Engineer: The target is a Cucurbita protein annotated as pentatricopeptide repeat-containing protein At1g61870, mitochondrial-like, possibly just one domain of it: MVSKGVKPNSSSYDAIIHGYGNVGDIELATKVLKSMLEDGHVSPSSRIYYSLIRSMVKEGEFDLALETCREIIKRRWVPPFEAMEGLVRGLVCISKVEEAKEVVEKTKKMLKGPAMDSWGKIEAALSL

The starting binder is a nanobody, numbered sequentially along its chain: QVQLVESGGGLVQPGGSLRLSCAASGFTLRNYHNYWVRQAPGKGPEWLSHMSPRGGSTKYTDSVKGRFTISRDNAKNTLYLQMNSLKPDDTAVYYCVALNLNPPPVLYWGQGTQVTVSS

Structure prediction before any mutation:
């Protein structure tokens, strides 16, 4: 039996997760992602995780953003640099310096060429 | 059989108003998260508004806050979007979306209704 509506795809879930992130409801955003993963019929794209980590950093949910960053790396995706910078700055701000070093080291191994120079400047500015 | 049918779209001048309707069948809207989402030409879907199950909470993206109002008539099992002060940037196909997060999660997405804002 096929529903008459548009069948959901990764982009459909991305719109909902992104929307929750934009209004600061990180809890519902992560609940939608978890339900999507448990269902198993639609695989999350990297764009869903990138949207979520950007929203987590914006809302100051640095522990959740750190966990999300680790998941992005485990899936062998390259996390968005601006979100990684925001996460590192946020972790330093709340005195989680070792966690900030972890993010820099793990993401630095995934970046080559000009992006490495950007990390170097951030490391120096934050005394990492 | 589950169905979401949007209507009420059309051509409107900037500054005008439209009310979109979404009639649901095969399930009860108030037991689901309800959304309006739009997709402009060449762009991905944009979440506009949300109503929680049972209507306890409504939320809006910044670009429509103050201009758009989500509502639901439970007796008619119909979701509405009142759109005021329309701008050319609001031109898009508008979709009604229903999500149940209880396992197994169910996401229903309608066929959409075209809204065109142009002078």
């Amino acid at each position: 039996m096929v529903s008459k509506g548009v069948k959901p795809n990764s982009s459909s879930y991305d719109a909902i997760i992104h929307g929750y992130g934009n209004v600061g409801d990180i809890e519902l955003a992560t609940k939608v992602l978890k339900s999507m993963l448990e269902d198993g019929h639609v695989s999350p794209s990297s764009r869903i995780y990138y949207s979520l980590i950007r929203s987590m950093v914006k809302e100051g949910e640095f522990d959740l953003a750190l966990e999300t960053c680790r998941e992005i790396i485990k899936r062998r995706w390259v996390p968005p640099f601006e979100a990684m910078e925001g996460l590192v700055r946020g972790l330093v701000c709340i005195s989680k310096v070792e966690e900030a070093k972890e993010v820099v080291e793990k993401t630095k191994k995934m970046l080559k060429g000009p992006a490495m120079d950007s990390w170097g400047k951030i490391e120096a500015a934050l005394s990492l | 059989q589950v169905q979401l049918v949007e209507s009420g779209g059309g051509l409107v001048q900037p500054g005008g108003s439209l009310r979109l309707s979404c009639a649901a069948s095969g399930f009860t809207l108030r037991n689901y998260h309800n959304y309006w989402v739009r997709q402009a030409p060449g762009k991905g879907p944009e979440w506009l508004s949300h109503m929680s199950p049972r209507g306890g909470s409504t939320k809006y993206t910044d670009s429509v806050k103050g201009r758009f109002t989500i509502s639901r008539d439970n007796a008619k099992n119909t979701l509405y979007l009142q759109m005021n002060s329309l701008k050319p940037d609001d031109t898009a196909v508008y979709y009604c979306v229903a999500l149940n997060l209880n396992p197994p999660p169910v996401l229903y997405w309608g066929q959409g209704t075209q809204v065109t804002v142009s002078s």

Where does it sit?

Analyst: All structures and binding effects here are computed predictions, not experimental results. The nanobody covers helices and loops near the target's N-terminus. Its Tyr35, Trp47 and His50 meet a patch formed by target Ile16, Gly19, Tyr20 and Val23, and its Lys59 makes a salt bridge with target Asp25. CDR3 reaches from target Pro8 and Tyr13 to the helix running from Lys31 to Asp39. Binder Val2 and Trp109 form backbone hydrogen bonds with target Lys4 and Val6, respectively.

Engineer: The first round changes tyrosine 35 to alanine, in CDR1. The tyrosine lies against target Ile16 and Tyr20 and hydrogen-bonds to the latter. What happens?

Analyst: Computed binding goes up, and this becomes the template, the design that further substitutions build on. Alanine only grazes Tyr20, but the nanobody shifts. Its Pro45 reaches target Ser11, Trp47 reaches Tyr20 and Leu101 reaches Leu28, while Leu99 leaves Val32. Removing the ring probably lets the surrounding surface settle better.

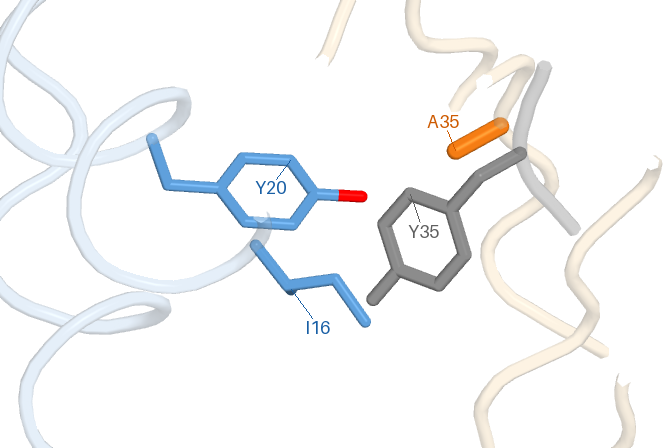
Tyrosine 35 to alanine near target Ile16 and Tyr20, with the old side chain gray, the new one orange and target residues blue. These views use one predicted model apiece and draw its polar contacts as dashes; only those that persist from model to model count as bonds in the text.

Engineer: Next come histidine 33 to tyrosine and leucine 99 to tryptophan, together. The histidine touches target Leu28, and the leucine touches Tyr20.

Analyst: That is expected to be a weaker binder, so the template stays. Tyr33 keeps Leu28, and Trp99 spreads across target Ile16, Tyr20, Leu28 and Val32. However, binder Pro45, Lys59 and Leu101 lose contacts they had. The added bulk may push neighbors away, though neither substitution can be blamed alone.

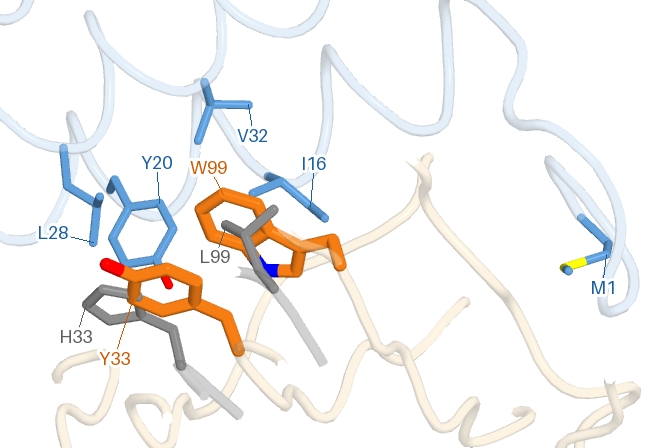
Histidine 33 to tyrosine and leucine 99 to tryptophan, with target Ile16, Tyr20, Leu28 and Val32.

Engineer: What about proline 105 to methionine? This CDR3 proline rests on target Met1 and Ser35.

Analyst: It is predicted to be tolerated, with no real gain, and is not kept. Methionine holds Ser35 and gives up Met1. The loop apparently does not depend on proline's rigidity here.

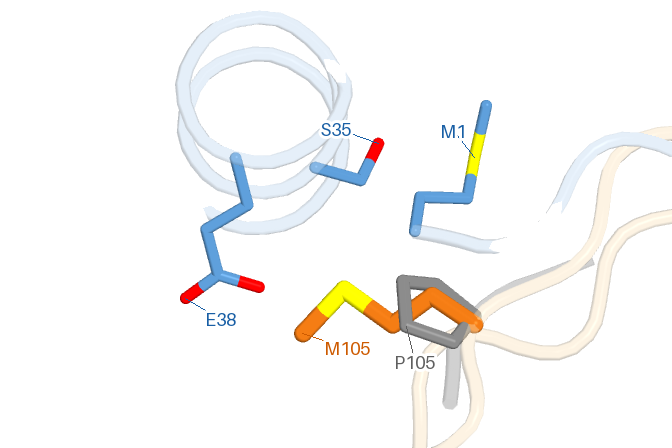
Proline 105 to methionine, with target Met1, Ser35 and Glu38.

Engineer: Its neighbor changes next, valine 106 to glycine. The valine only brushes target Met1 and Val2.

Analyst: This substitution is predicted to be advantageous and joins the template. Glycine makes only faint contact with target Ser35, so direct contacts don't explain the gain. Extra backbone freedom may help the loop fit.

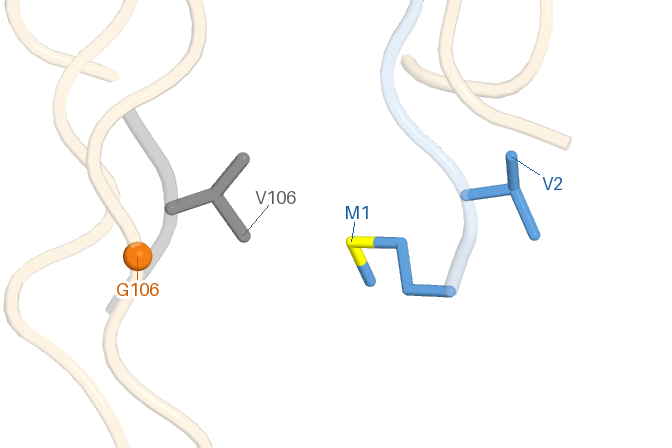
Valine 106 to glycine, with target Met1 and Val2.

Engineer: And histidine 33 to tryptophan, where the histidine still sits against target Leu28?

Analyst: Computed binding goes down sharply, and histidine stays. Tryptophan also touches Leu28, but binder Val2 and Tyr108 lose target Met1, and the backbone hydrogen bond between the two chains' Val2 residues disappears. A large ring here may tilt the nanobody enough to loosen a distant edge.

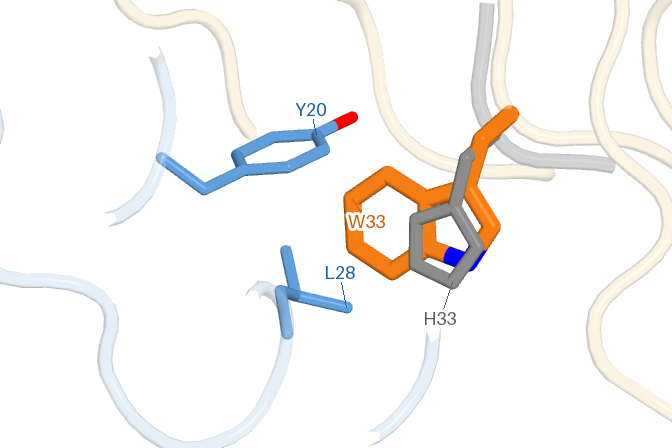
Histidine 33 to tryptophan, with target Tyr20 and Leu28.

Engineer: In CDR2, the round is histidine 50 to isoleucine. The histidine leans on target Tyr20 and hydrogen-bonds to it.

Analyst: That is predicted to be severely damaging and is dropped. The complex has no reliable predicted arrangement, so I can't describe new contacts. Isoleucine cannot hydrogen-bond through its side chain, and its branched shape may fit poorly where a flat ring sat.

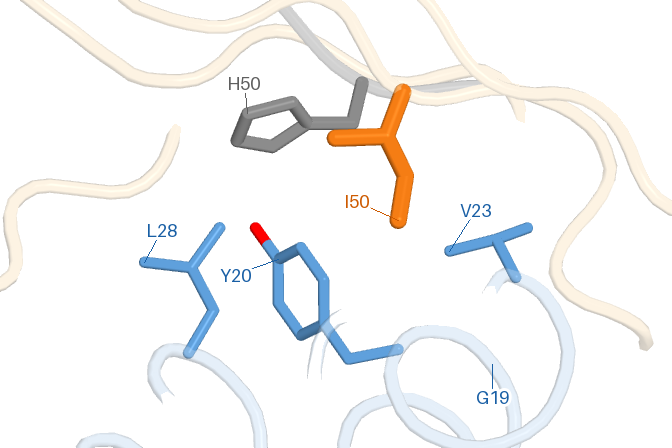
Histidine 50 to isoleucine, with target Gly19, Tyr20, Val23 and Leu28.

Engineer: Now leucine 99 to isoleucine with proline 105 to tyrosine. The leucine contacts target Ile16 and Tyr20, and the proline contacts Ser35.

Analyst: The pair is expected to make a stronger binder, and both enter the template. Ile99 keeps Tyr20, while Tyr105 lies along target Ser35, Glu38 and Asp39. The backbones of binder Asn100 and Gly106 now hydrogen-bond to Ser35, although the hold on target Met1 and Val2 is lost. CDR3 seems better seated on the helix, but the credit belongs to the pair.

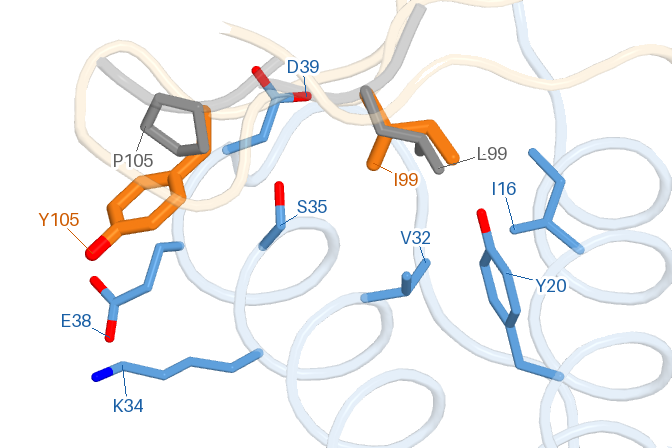
Leucine 99 to isoleucine and proline 105 to tyrosine, with target Ile16, Tyr20, Ser35, Glu38 and Asp39.

Engineer: Then tyrosine 105 to phenylalanine with leucine 107 to methionine? The tyrosine covers target Ser35, Glu38 and Asp39, and the leucine covers Pro8, Tyr13 and Ile16.

Analyst: Computed binding holds about level, so the template is unchanged. Methionine keeps leucine's partners, while phenylalanine loses Asp39. The backbone bonds to Ser35 also go, perhaps offset by binder Gln1 reaching target Lys4 and Pro45 reaching Ala15.

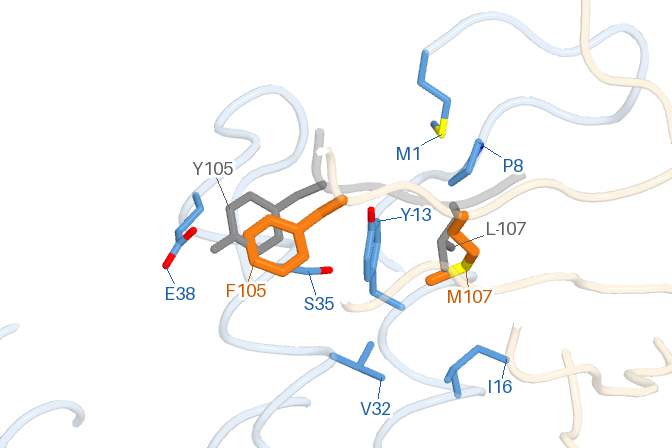
Tyrosine 105 to phenylalanine and leucine 107 to methionine, with target Pro8, Tyr13, Ile16, Ser35 and Glu38.

Engineer: Suppose tyrosine 105 to phenylalanine comes with tyrosine 108 to phenylalanine instead. Tyr105 has those same helix contacts, and Tyr108 has no lasting contact with the target.

Analyst: Both together are predicted to be tolerated, without earning a place in the template. Phe105 retains Ser35, Glu38 and Asp39, and Phe108 remains uninvolved. Neither hydroxyl appears to add much.

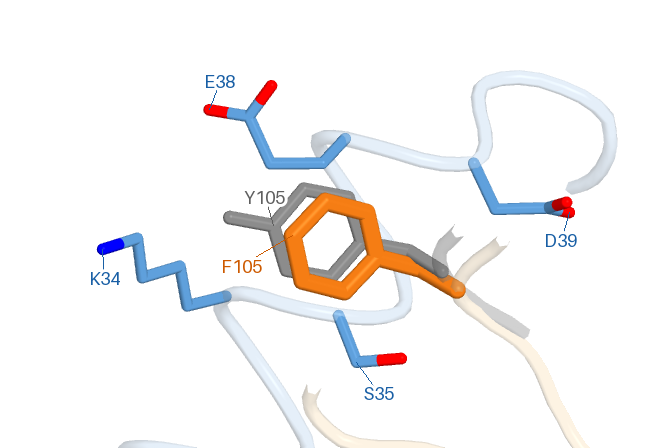
Tyrosine 105 to phenylalanine, with target Lys34, Ser35, Glu38 and Asp39.

Engineer: And tyrosine 105 to phenylalanine alone, at that same stretch from target Ser35 to Asp39?

Analyst: It is expected to bind about equally well, and tyrosine stays. The ring keeps its partners, and binder Leu107 picks up target Ser12. With the substitution isolated, the hydroxyl looks dispensable even beside acidic residues, so the ring probably supplies the useful contact.

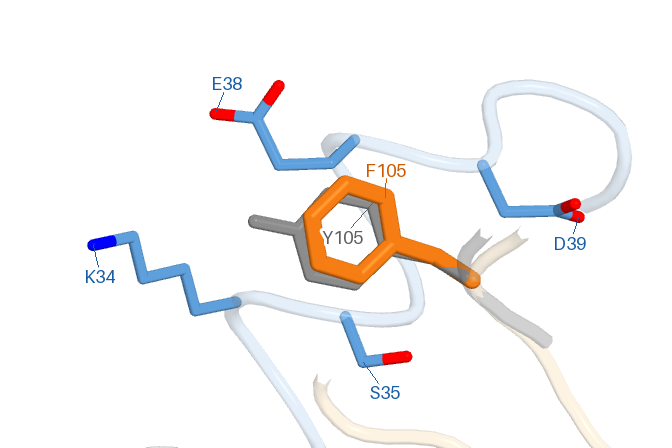
Tyrosine 105 to phenylalanine on its own, with target Lys34, Ser35, Glu38 and Asp39.

Engineer: How does leucine 101 to tryptophan fare? The leucine nestles against target Lys31 and Val32.

Analyst: The result is expected to be a much weaker binder, and it is set aside. Tryptophan keeps Lys31 but loses Val32. Binder Asn100 also loses its bond to Ser35, Tyr105 slides from Asp39 toward Lys34, and Trp109 trades Val6 for Pro8. Leucine likely fits between the valine and the lysine's hydrocarbon stem, where a larger ring displaces the loop.

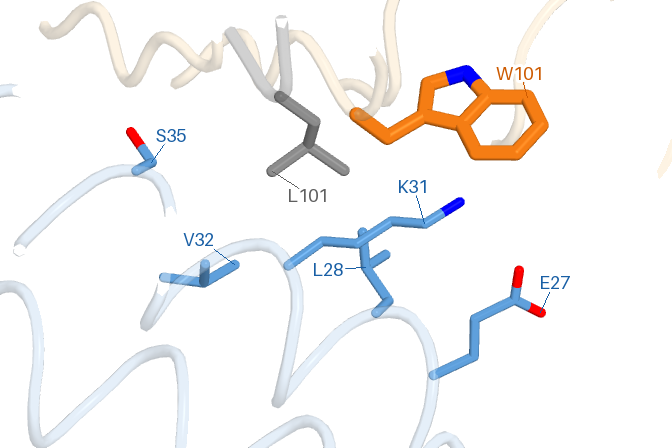
Leucine 101 to tryptophan, with target Leu28, Lys31, Val32 and Ser35.

Engineer: Next is leucine 107 to asparagine, at the spot touching target Pro8, Tyr13 and Ile16.

Analyst: Computed binding goes down a long way, so it isn't adopted. Asparagine still meets Pro8 and Tyr13 but misses Ile16. It probably buries a polar amide without gaining a hydrogen bond to repay the loss of water.

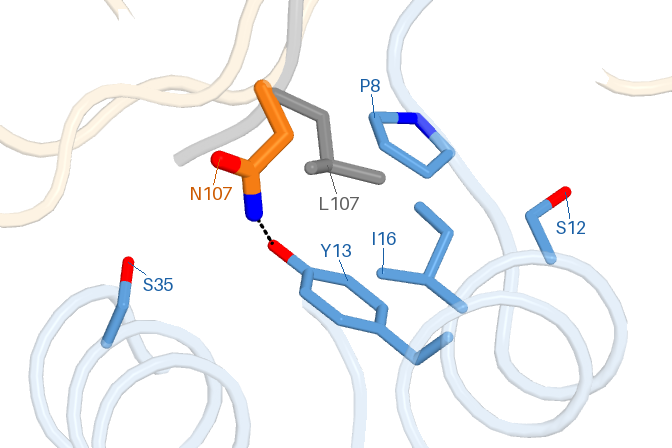
Leucine 107 to asparagine, with target Pro8, Ser12, Tyr13 and Ile16.

Engineer: What about isoleucine 99 to alanine? The isoleucine rests against target Tyr20.

Analyst: This is predicted to be damaging, and isoleucine remains. Alanine makes no consistent contact, and binder Asn100 and Gly106 lose their backbone bonds to target Ser35. A medium hydrophobic side chain here may both fill space and brace CDR3.

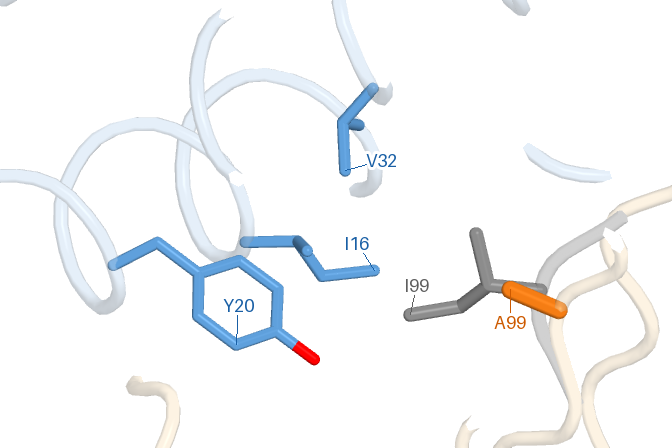
Isoleucine 99 to alanine, with target Ile16, Tyr20 and Val32.

Engineer: Now histidine 50 to tyrosine, replacing the ring that touches and hydrogen-bonds to target Tyr20.

Analyst: Computed binding goes down steeply, and the template keeps histidine. Once again no trustworthy arrangement emerges. Tyrosine is aromatic and can hydrogen-bond, yet fares badly as isoleucine does, which suggests that histidine's compact size and the placement of its nitrogens matter.

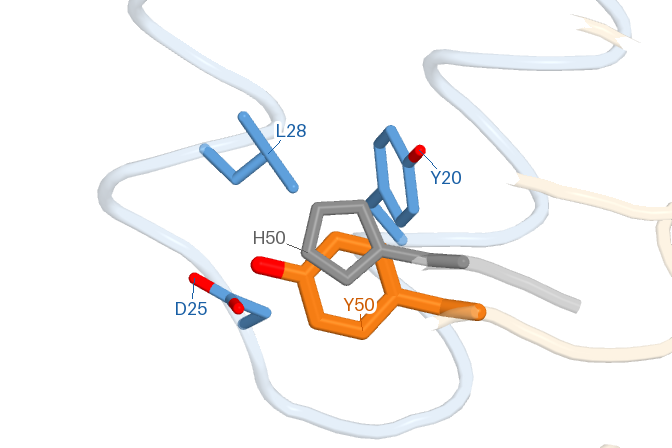
Histidine 50 to tyrosine, with target Tyr20, Asp25 and Leu28.

Engineer: Then histidine 33 to asparagine with leucine 107 to serine. The histidine touches target Leu28, and the leucine touches Pro8, Tyr13 and Ile16.

Analyst: Together they are predicted to be advantageous, and both join the template. Asn33 hardly reaches Leu28. Ser107 trades nonpolar contact for hydrogen bonds to target Tyr13, through both backbone and side chain. Binder Ile99 leaves Tyr20, but Gln1 meets target Lys4, and Val2 regains target Met1 and Val2. Serine may satisfy its polar group where asparagine at 107 could not, and less bulk at 33 may help, but their effects can't be separated.

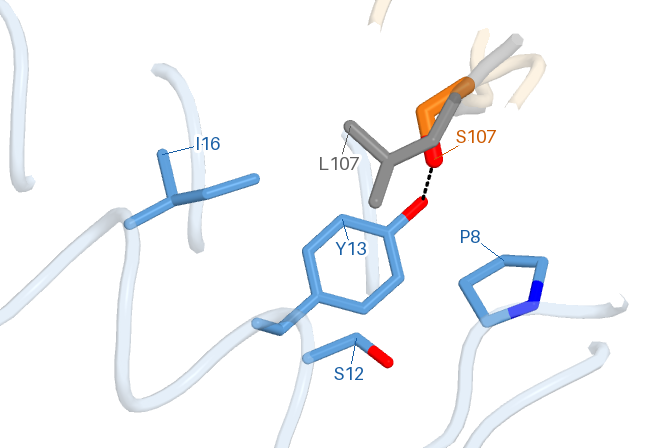
Leucine 107 to serine, with target Pro8, Ser12, Tyr13 and Ile16.

Engineer: Which design is best overall?

Analyst: That latest template, which is expected to be a far stronger binder than the start and has a confidently predicted interface. It carries Asn33, Ala35, Ile99, Tyr105, Gly106 and Ser107: QVQLVESGGGLVQPGGSLRLSCAASGFTLRNYNNAWVRQAPGKGPEWLSHMSPRGGSTKYTDSVKGRFTISRDNAKNTLYLQMNSLKPDDTAVYYCVAINLNPPYGSYWGQGTQVTVSS

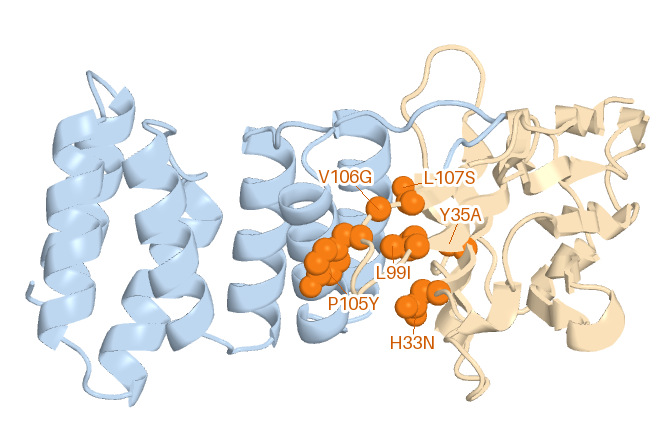
The whole final complex, with the target pale blue, the binder pale orange and side chains that differ from the start as orange spheres.

Engineer: So what does this target want from a binder?

Analyst: The predictions favor histidine at binder position 50, hydrogen-bonded to target Tyr20, with a small residue at 35. In CDR3 they favor medium aliphatic side chains, with Ile99 now against target Ile16 and Leu101 against Lys31 and Val32. Tyrosine or phenylalanine suits 105, along target Ser35, Glu38 and Asp39, and glycine suits 106. Position 107 takes leucine or methionine, or serine bonded to target Tyr13, which is tested only alongside Asn33.

Binder Trp47 and Trp109, the Lys59 salt bridge to target Asp25, and backbone bonds to the target's N-terminal loop also carry the modelled interface, though no round alters those binder residues. The predictions disfavor tryptophan at 33 or 101, the pairing of Tyr33 with Trp99, alanine at 99, asparagine at 107, and isoleucine or tyrosine at 50.